Student: The target is a RelE/StbE family addiction module toxin from Methanomicrobiales, possibly a single domain of it: MTEYEMSEKAEKYLAKNRSIKELILKKLKYCLEEHLFDVLGECDKHELKGNLNGLWRLKVPHKRVVVYEPVGVRPYRHAKIYFIKSEEDYHNWLNSA

The starting binder is a nanobody, numbered sequentially along its chain: QVQLVESGGGLVQAGGSLRLACIASGRTSGLITVAWFRQAPGKEREFVAAINLPIDVNYYGESVKGRFTISRDNAKNTVYLQMNRLKPEDTAVYFCAAGTQYHSDVENPDTYNFWGQGTQVTVSS

Structure prediction before any mutation:
């Protein structure tokens, strides 16, 4: 397994949302570090459609959504996390994108 | 269709600054990535900088990293390139380009659907 990479924006989001950070980090470690390419029911992942194809989202605790991209070359591909948003802000972002 | 118009080019002394603007018009809602490329006479087009609009991530070519900054103003459908500490080797025609599909390979000009006509930047010693 290869450690995920987190953008400064995502790190700042978690710093501002400390009460939910630990559960979200747990989900990120499990779904994006330990099981990046596995199809698991606990890891609600979807590749984004249309002109955003290549980006993925993962649903995480507290109704948050993480947008990420698998990057690198095999066997060392890892997740690059771009941002974390509430479900509402994620939906608004999708509609504006 | 999307039209891209560059502005802000000109003549500047080495060590100086210029701010280029790329103004987009037309059906701009589908744009994903906006980039700057440059081409000096007799040379191949070189990647300068890009911004991926939906995720707000910036990319820079090695020769400009630390000196140039790409940014955007969504209200004006404009992407800027702030060029500081300019050198004679920065002399080139600067082109704005825009793509409608997410690509991690932002330095590849073939991933861009629309191109501006270019603006000349000349840096004197």
């Amino acid at each position: 397994m290869t450690e995920y990479e987190m953008s400064e924006k995502a790190e700042k989001y978690l710093a501002k949302n400390r009460s939910i950070k630990e559960l979200i980090l747990k989900k990120l470690k499990y779904c994006l570090e330990e099981h990046l390419f596995d199809v698991l029911g606990e890891c609600d992942k979807h590749e984004l459609k249309g002109n955003l194809n290549g980006l993925w989202r993962l649903k995480v605790p507290h109704k948050r959504v993480v947008v990420y991209e698998p990057v690198g070359v095999r066997p060392y591909r890892h997740a690059k996390i771009y941002f974390i948003k509430s479900e509402e802000d994620y939906h608004n972002w999708l509609n504006s994108a | 269709q999307v039209q891209l118009v560059e502005s802000g080019g000109g003549l500047v002394q080495a060590g100086g600054s210029l701010r280029l603007a790329c103004i987009a018009s037309g059906r701009t809602s589908g744009l994903i990535t906006v980039a700057w490329f440059r081409q000096a006479p007799g040379k191949e087009r070189e990647f300068v900088a890009a911004i991926n609009l939906p995720i707000d991530v910036n990319y820079y070519g090695e020769s400009v990293k630390g000196r140039f900054t790409i940014s955007r103003d969504n209200a004006k459908n404009t992407v800027y390139l702030q060029m500081n500490r300019l050198k004679p080797e920065d002399t080139a025609v600067y082109f704005c380009a825009a793509g409608t599909q997410y690509h991690s390979d932002v330095e590849n000009p073939d991933t861009y659907n629309f191109w501006g006509q270019g603006t000349q930047v000349t840096v004197s010693s």

Which part of the target are we looking at?

Tutor: The site spans helix residues Lys9, Trp93 and Leu94, strand residues Glu69, Tyr82 and Phe83, and loop residues Gly50 to Leu55, Ser96 and Ala97. All structures and binding outcomes here are computed, with no experiment behind them. Each design is compared with the best so far, the reference. That begins as the starting nanobody, which has no reliable modelled position on the target.

Student: What's the verdict on I55L, in the binder's CDR2?

Tutor: Neutral, with predicted binding about unchanged. Leucine rearranges the same hydrophobic atoms, and neither version docks convincingly, so the reference stays.

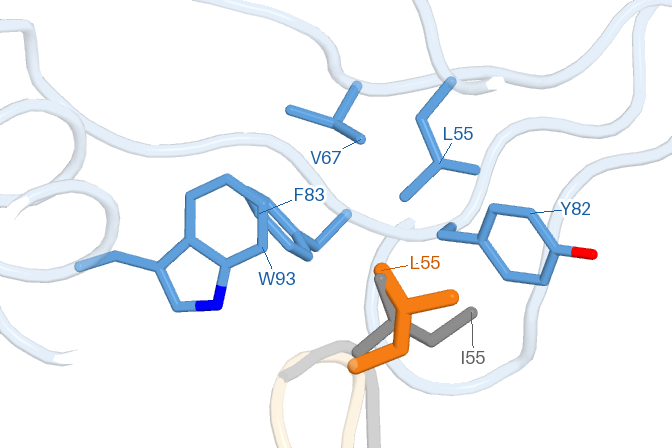
Binder edit I55L near target Leu55, Tyr82 and Phe83, with the old side chain gray, the new one orange and target residues blue. In every panel, a dashed line is a polar contact in that particular model; the text follows the consensus of the predictions, so the two can differ.

Student: Is P54W in CDR2, with Q101N and S104H in CDR3, an upgrade or a downgrade?

Tutor: A predicted downgrade. It adds aromatic bulk and shortens an amide, but there is still no trustworthy complex from which to read a cause.

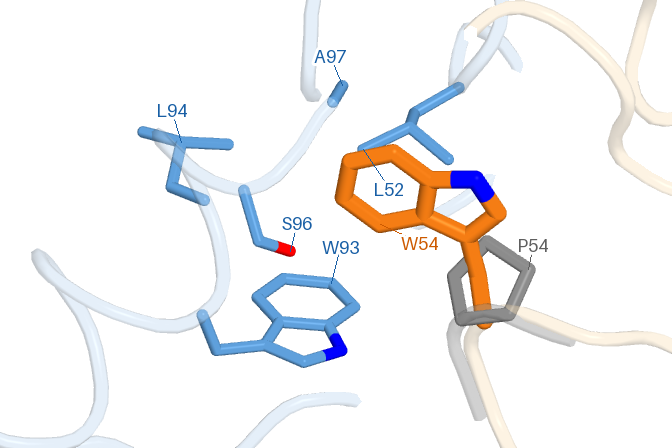
Binder edit P54W with target Leu52, Trp93 and Leu94.

Student: Compare the reference with a design carrying S29A in CDR1, plus P54H and Y102Q. Which binds more tightly?

Tutor: The reference is expected to. Position 54 gains a polar ring and position 102, in CDR3, loses its aromatic one, while the binder's placement remains uncertain.

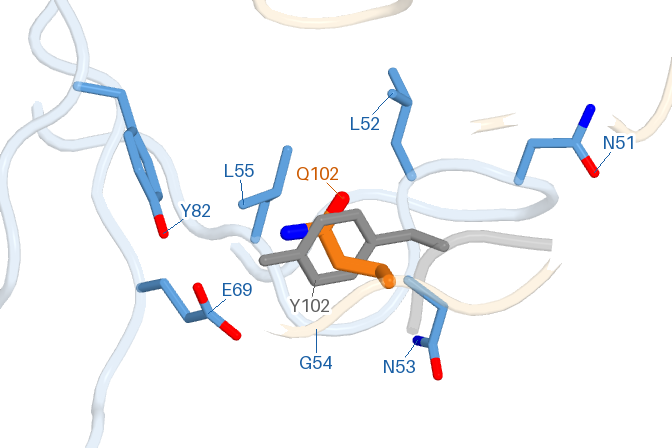
Binder edit Y102Q with target Asn51, Leu52, Leu55 and Glu69.

Student: Do I32Q in CDR1, Q101W and S104P leave binding intact?

Tutor: No, they are predicted to impair it. Proline restricts CDR3 and tryptophan enlarges it, but without a settled pose I can't blame either, or the polar Gln32.

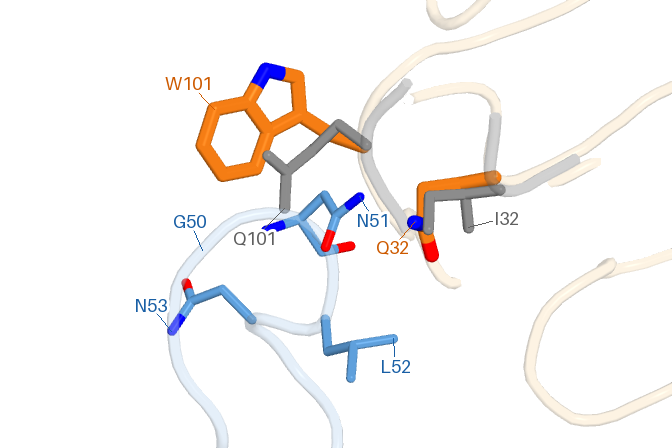
Binder edits Q101W and I32Q beside target Gly50 to Asn53.

Student: Would G30A, D56S and Y102R, one in each CDR, hurt how the binder sticks?

Tutor: Yes, they're predicted to hurt. Removing an acid and adding arginine makes the binder more positive, yet no dependable interface emerges.

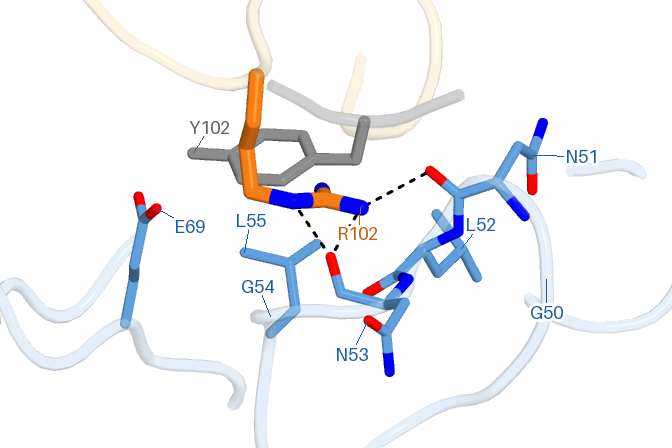
Binder edit Y102R with target Asn51, Leu52, Leu55 and Glu69.

Student: Would ordering P54Q, D56N and T100S give me a better binder?

Tutor: No, a worse one, by prediction. CDR2 gains neutral amides and CDR3 loses a methyl group. There are no credible contacts to explain the drop.

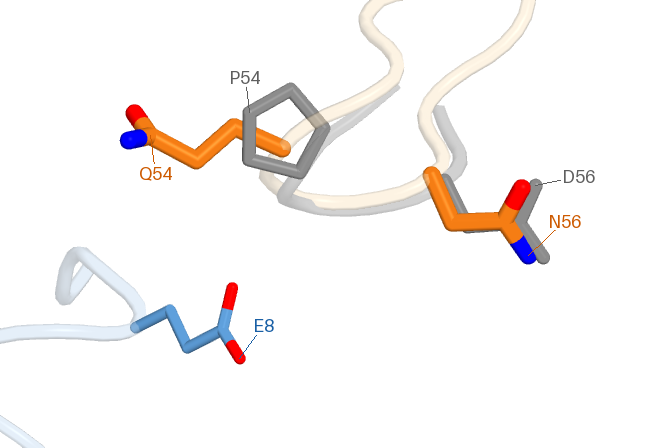
Binder edits P54Q and D56N near target Glu8, with the old binder laid onto the new pose.

Student: What's the verdict on I32W, Q101N and S104A?

Tutor: Unfavourable, with weaker predicted binding. A larger side chain in CDR1 and smaller ones in CDR3 leave the docking unresolved. We still hold the starting sequence.

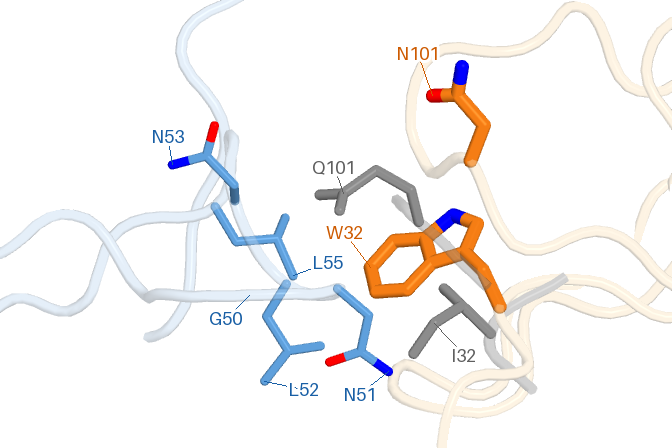
Binder edits I32W and Q101N beside target Gly50 to Asn53 and Leu55.

Student: Are P54K, Q101R and Y102F together an upgrade or a downgrade?

Tutor: A large predicted upgrade, and the new reference. A well-defined complex now appears. The binder's Lys54 packs against target Leu52 and Trp93, and its backbone hydrogen-bonds to Trp93. It also bonds to the backbones of Trp93 and Ser96, and to the Ser96 side chain. Lysine suits such a spot, with a greasy stem for packing and a charged tip for reaching oxygens.

In CDR3, Arg101 hydrogen-bonds to the target's Gly50 backbone and rests against Asn51. The binder's Phe102 makes a backbone-to-backbone bond with Asn51 and nestles among target Leu52, Gly54, Leu55 and Glu69, a partly hydrophobic patch that plausibly welcomes a plain ring. The edits arrive together, so none earns the credit alone.

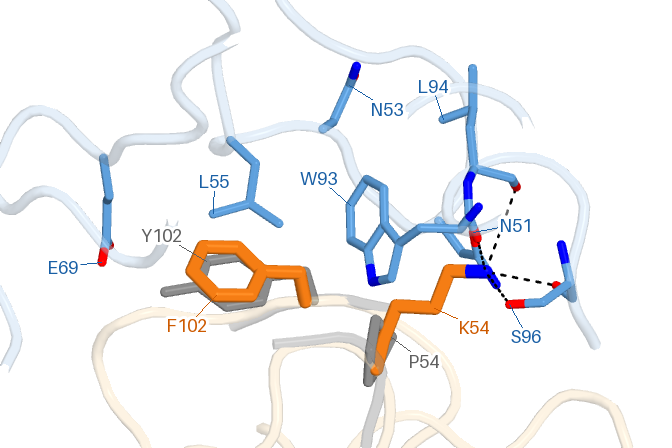
Binder edits Y102F and P54K with target Asn51, Leu55, Glu69, Trp93 and Ser96.

Student: Which binds more tightly, that reference or a design adding I32T, F102I and S104Y?

Tutor: The reference, by a wide predicted margin. In it, binder Ile32 packs against target Asn51, Phe102 lies along the same loop, and Ser104 hydrogen-bonds to target Glu69. With the edits, the complex is no longer reliably placed. Losing the flat ring or crowding the serine's spot could each contribute, as could the smaller Thr32.

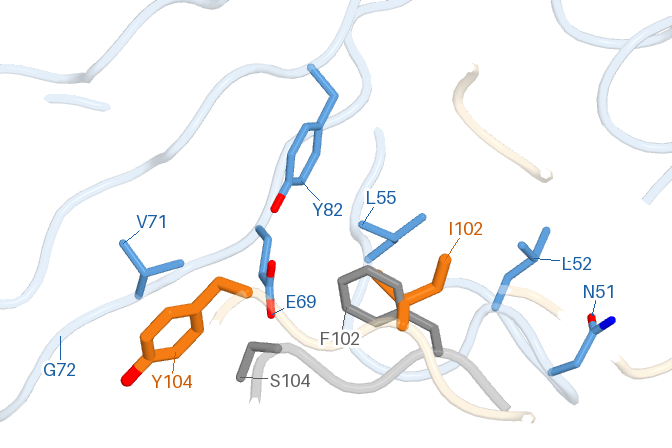
Binder edits F102I and S104Y with target Asn51, Leu52, Leu55 and Glu69.

Student: Does I55L leave binding intact on the present reference?

Tutor: Yes, and it is predicted to improve it, so we keep it. The binder's Ile55 already has a backbone hydrogen bond to target Lys9 and packs against Tyr82 and Phe83. Leucine preserves all that and also reaches the target's own Leu55. Branching farther from the backbone probably fits this hydrophobic patch better. The same edit makes no difference on the starting nanobody, presumably because better packing needs an established interface.

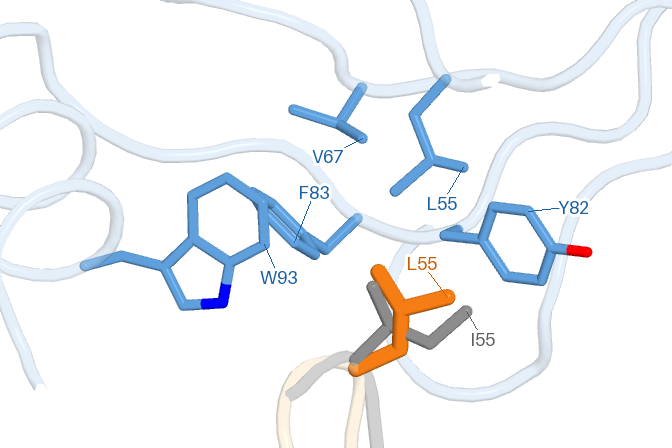
Binder edit I55L with target Leu55, Tyr82 and Phe83.

Student: Would G30V, I32E and L55I hurt?

Tutor: Yes, the prediction is that they do. Binder Glu32 replaces packing against target Asn51 with a hydrogen bond, while Val30 gives up glycine's faint touch there. Ile55 loses the target's Leu55. The binder's Lys54 also picks up Ala97 but loses its packing on Leu52 and Trp93 and its bond to the Trp93 backbone. The new contacts apparently don't repay those losses.

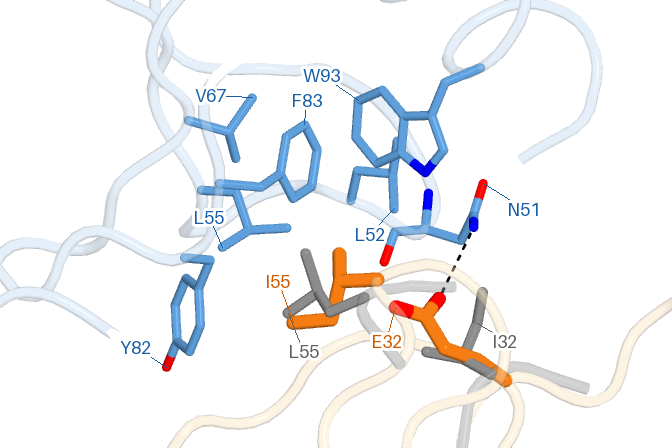
Binder edits L55I and I32E with target Asn51, Leu55, Tyr82 and Phe83.

Student: Would ordering I32L, D56W and Y59M get me a better binder?

Tutor: No, it is expected to be worse. The binder's position 32 shifts its packing from target Asn51 to Leu52. Trp56 only grazes target Lys9, as aspartate does, and position 59 trades a light touch on Tyr82 for one on Lys80. Binder Thr100 gains a backbone bond to Asn51, but Lys54 loses a bond the reference makes to the target's Leu94 backbone. These mixed changes don't identify a cause.

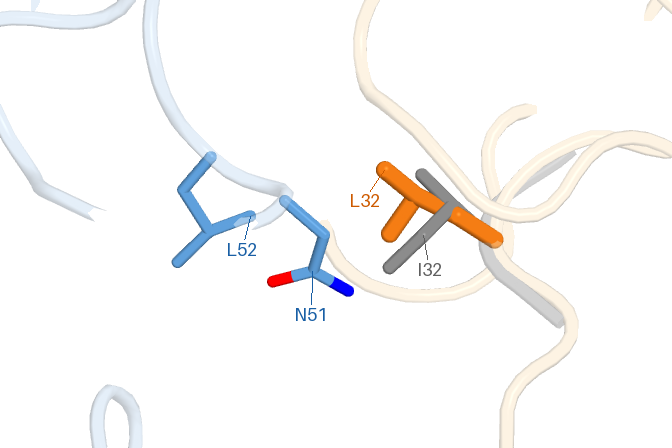
Binder edit I32L with target Asn51 and Leu52.

Student: What's the verdict on L55F, D56M and R101W?

Tutor: Strongly unfavourable in the prediction, with no dependable pose left. Phenylalanine may be too bulky where the binder's leucine meets target Leu55, Tyr82 and Phe83, and tryptophan may be unable to copy arginine's reach to the Gly50 backbone. Asp56 only brushes target Lys9, making it a less obvious suspect.

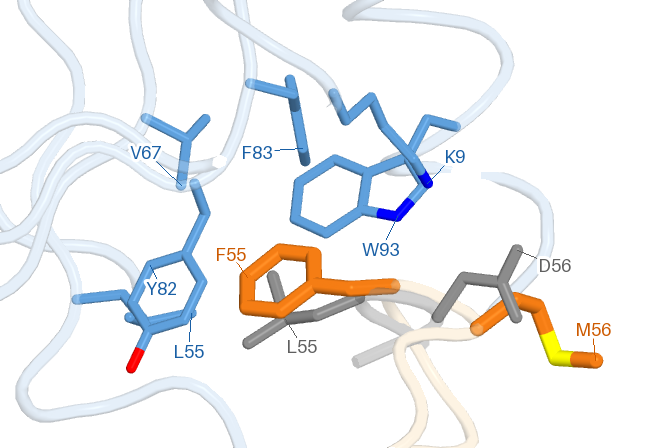
Binder edits L55F and D56M with target Lys9, Leu55, Tyr82 and Phe83.

Student: K54I, V57R and F102Y: upgrade or downgrade?

Tutor: A steep predicted downgrade, and the docking again becomes uncertain. Isoleucine has no amino tip to replace Lys54's bonds around target Trp93, Leu94 and Ser96. Arginine puts a charge where binder Val57 packs against target Tyr82, and Tyr102 adds a hydroxyl to a closely surrounded ring. Any of these could matter.

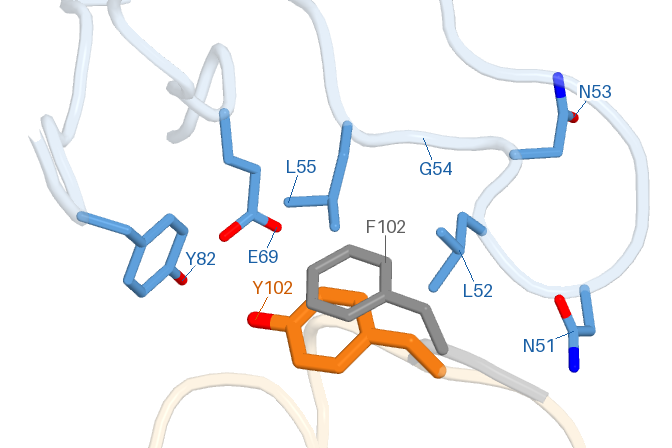
Binder edit F102Y with target Asn51, Leu52, Leu55 and Glu69, the variant laid onto the earlier design's pose.

Student: Compare T28A, L55I and T100I with the reference. Which holds on more tightly?

Tutor: The reference does, as modelled. Binder position 28 has no steady contact either way, and position 100 just skims target Asn51 in both. Ile55 again misses the target's Leu55, and Lys54 loses its bond to the Leu94 backbone. Undoing the leucine is the likeliest cause, given its effect alone.

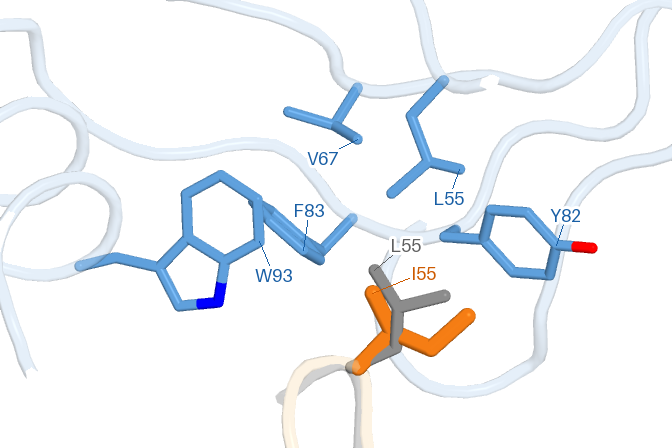
Binder edit L55I with target Leu55, Tyr82 and Phe83.

Student: Does L55V by itself leave binding intact?

Tutor: No, it severely impairs predicted binding. Valine keeps the packing against target Tyr82 but loses Leu55, Phe83 and the backbone bond to Lys9. Binder Lys54 lets go of target Leu94 too. Even a new salt bridge from binder Asp56 to Lys9 fails to compensate. Valine seems too short to fill the patch.

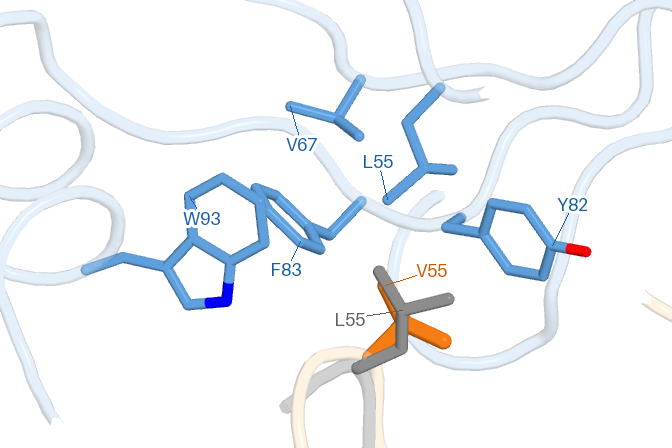
Binder edit L55V with target Leu55, Tyr82 and Phe83.

Student: Would G99A, H103N and T111I, all in CDR3, hurt?

Tutor: No, they should actually help, according to the prediction, and they are carried forward. None of these positions touches the target steadily before or after, so contacts don't explain the gain. Alanine might stiffen the loop, but that is conjecture, and the edits aren't separated.

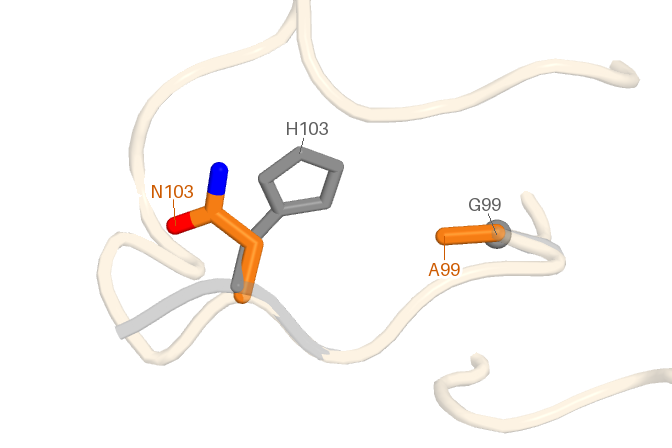
Binder edits G99A and H103N, with no target residue close enough to be drawn.

Student: Which design is best overall?

Tutor: That last one, with P54K, I55L, G99A, Q101R, Y102F, H103N and T111I. It has a confidently modelled interface and far better predicted binding than the start: QVQLVESGGGLVQAGGSLRLACIASGRTSGLITVAWFRQAPGKEREFVAAINLKLDVNYYGESVKGRFTISRDNAKNTVYLQMNRLKPEDTAVYFCAAATRFNSDVENPDIYNFWGQGTQVTVSS

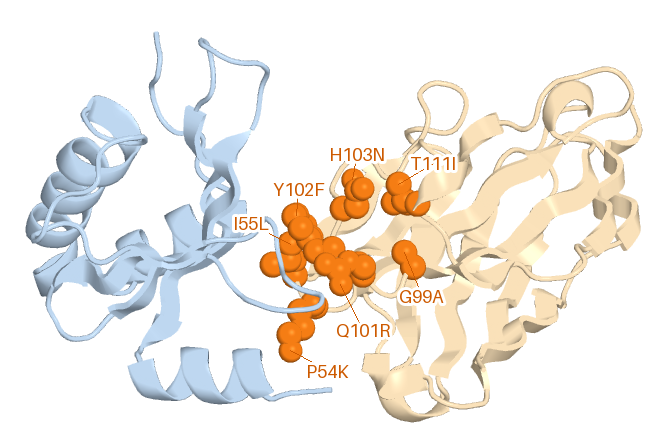
The whole final complex, with the target pale blue, the binder pale orange and side chains that differ from the start as orange spheres.

Student: So what does this target want from a binder?

Tutor: The predictions favor a grip shared between CDR2 and CDR3. The clearest preference is leucine at binder position 55, against target Leu55, Tyr82 and Phe83. Isoleucine does less well there, and valine much worse.

They also favor long, positive hydrogen-bond donors: Lys54 for the target's Trp93 to Ser96 stretch and Arg101 for its Gly50 backbone, along with a plain aromatic ring at 102 against the Asn51 to Leu55 loop. In support, binder Ile32 and Val57 pack against target Asn51 and Tyr82, and the small, polar Ser104 bonds to Glu69. The evidence for all of these comes from combined edits, so their individual worth is less certain.

Avoid shrinking Leu55, and be wary of enlarging it, removing the donors at 54 and 101, or altering Phe102. In these models, an extra hydrogen bond or salt bridge does not make up for designs that give away the central packing.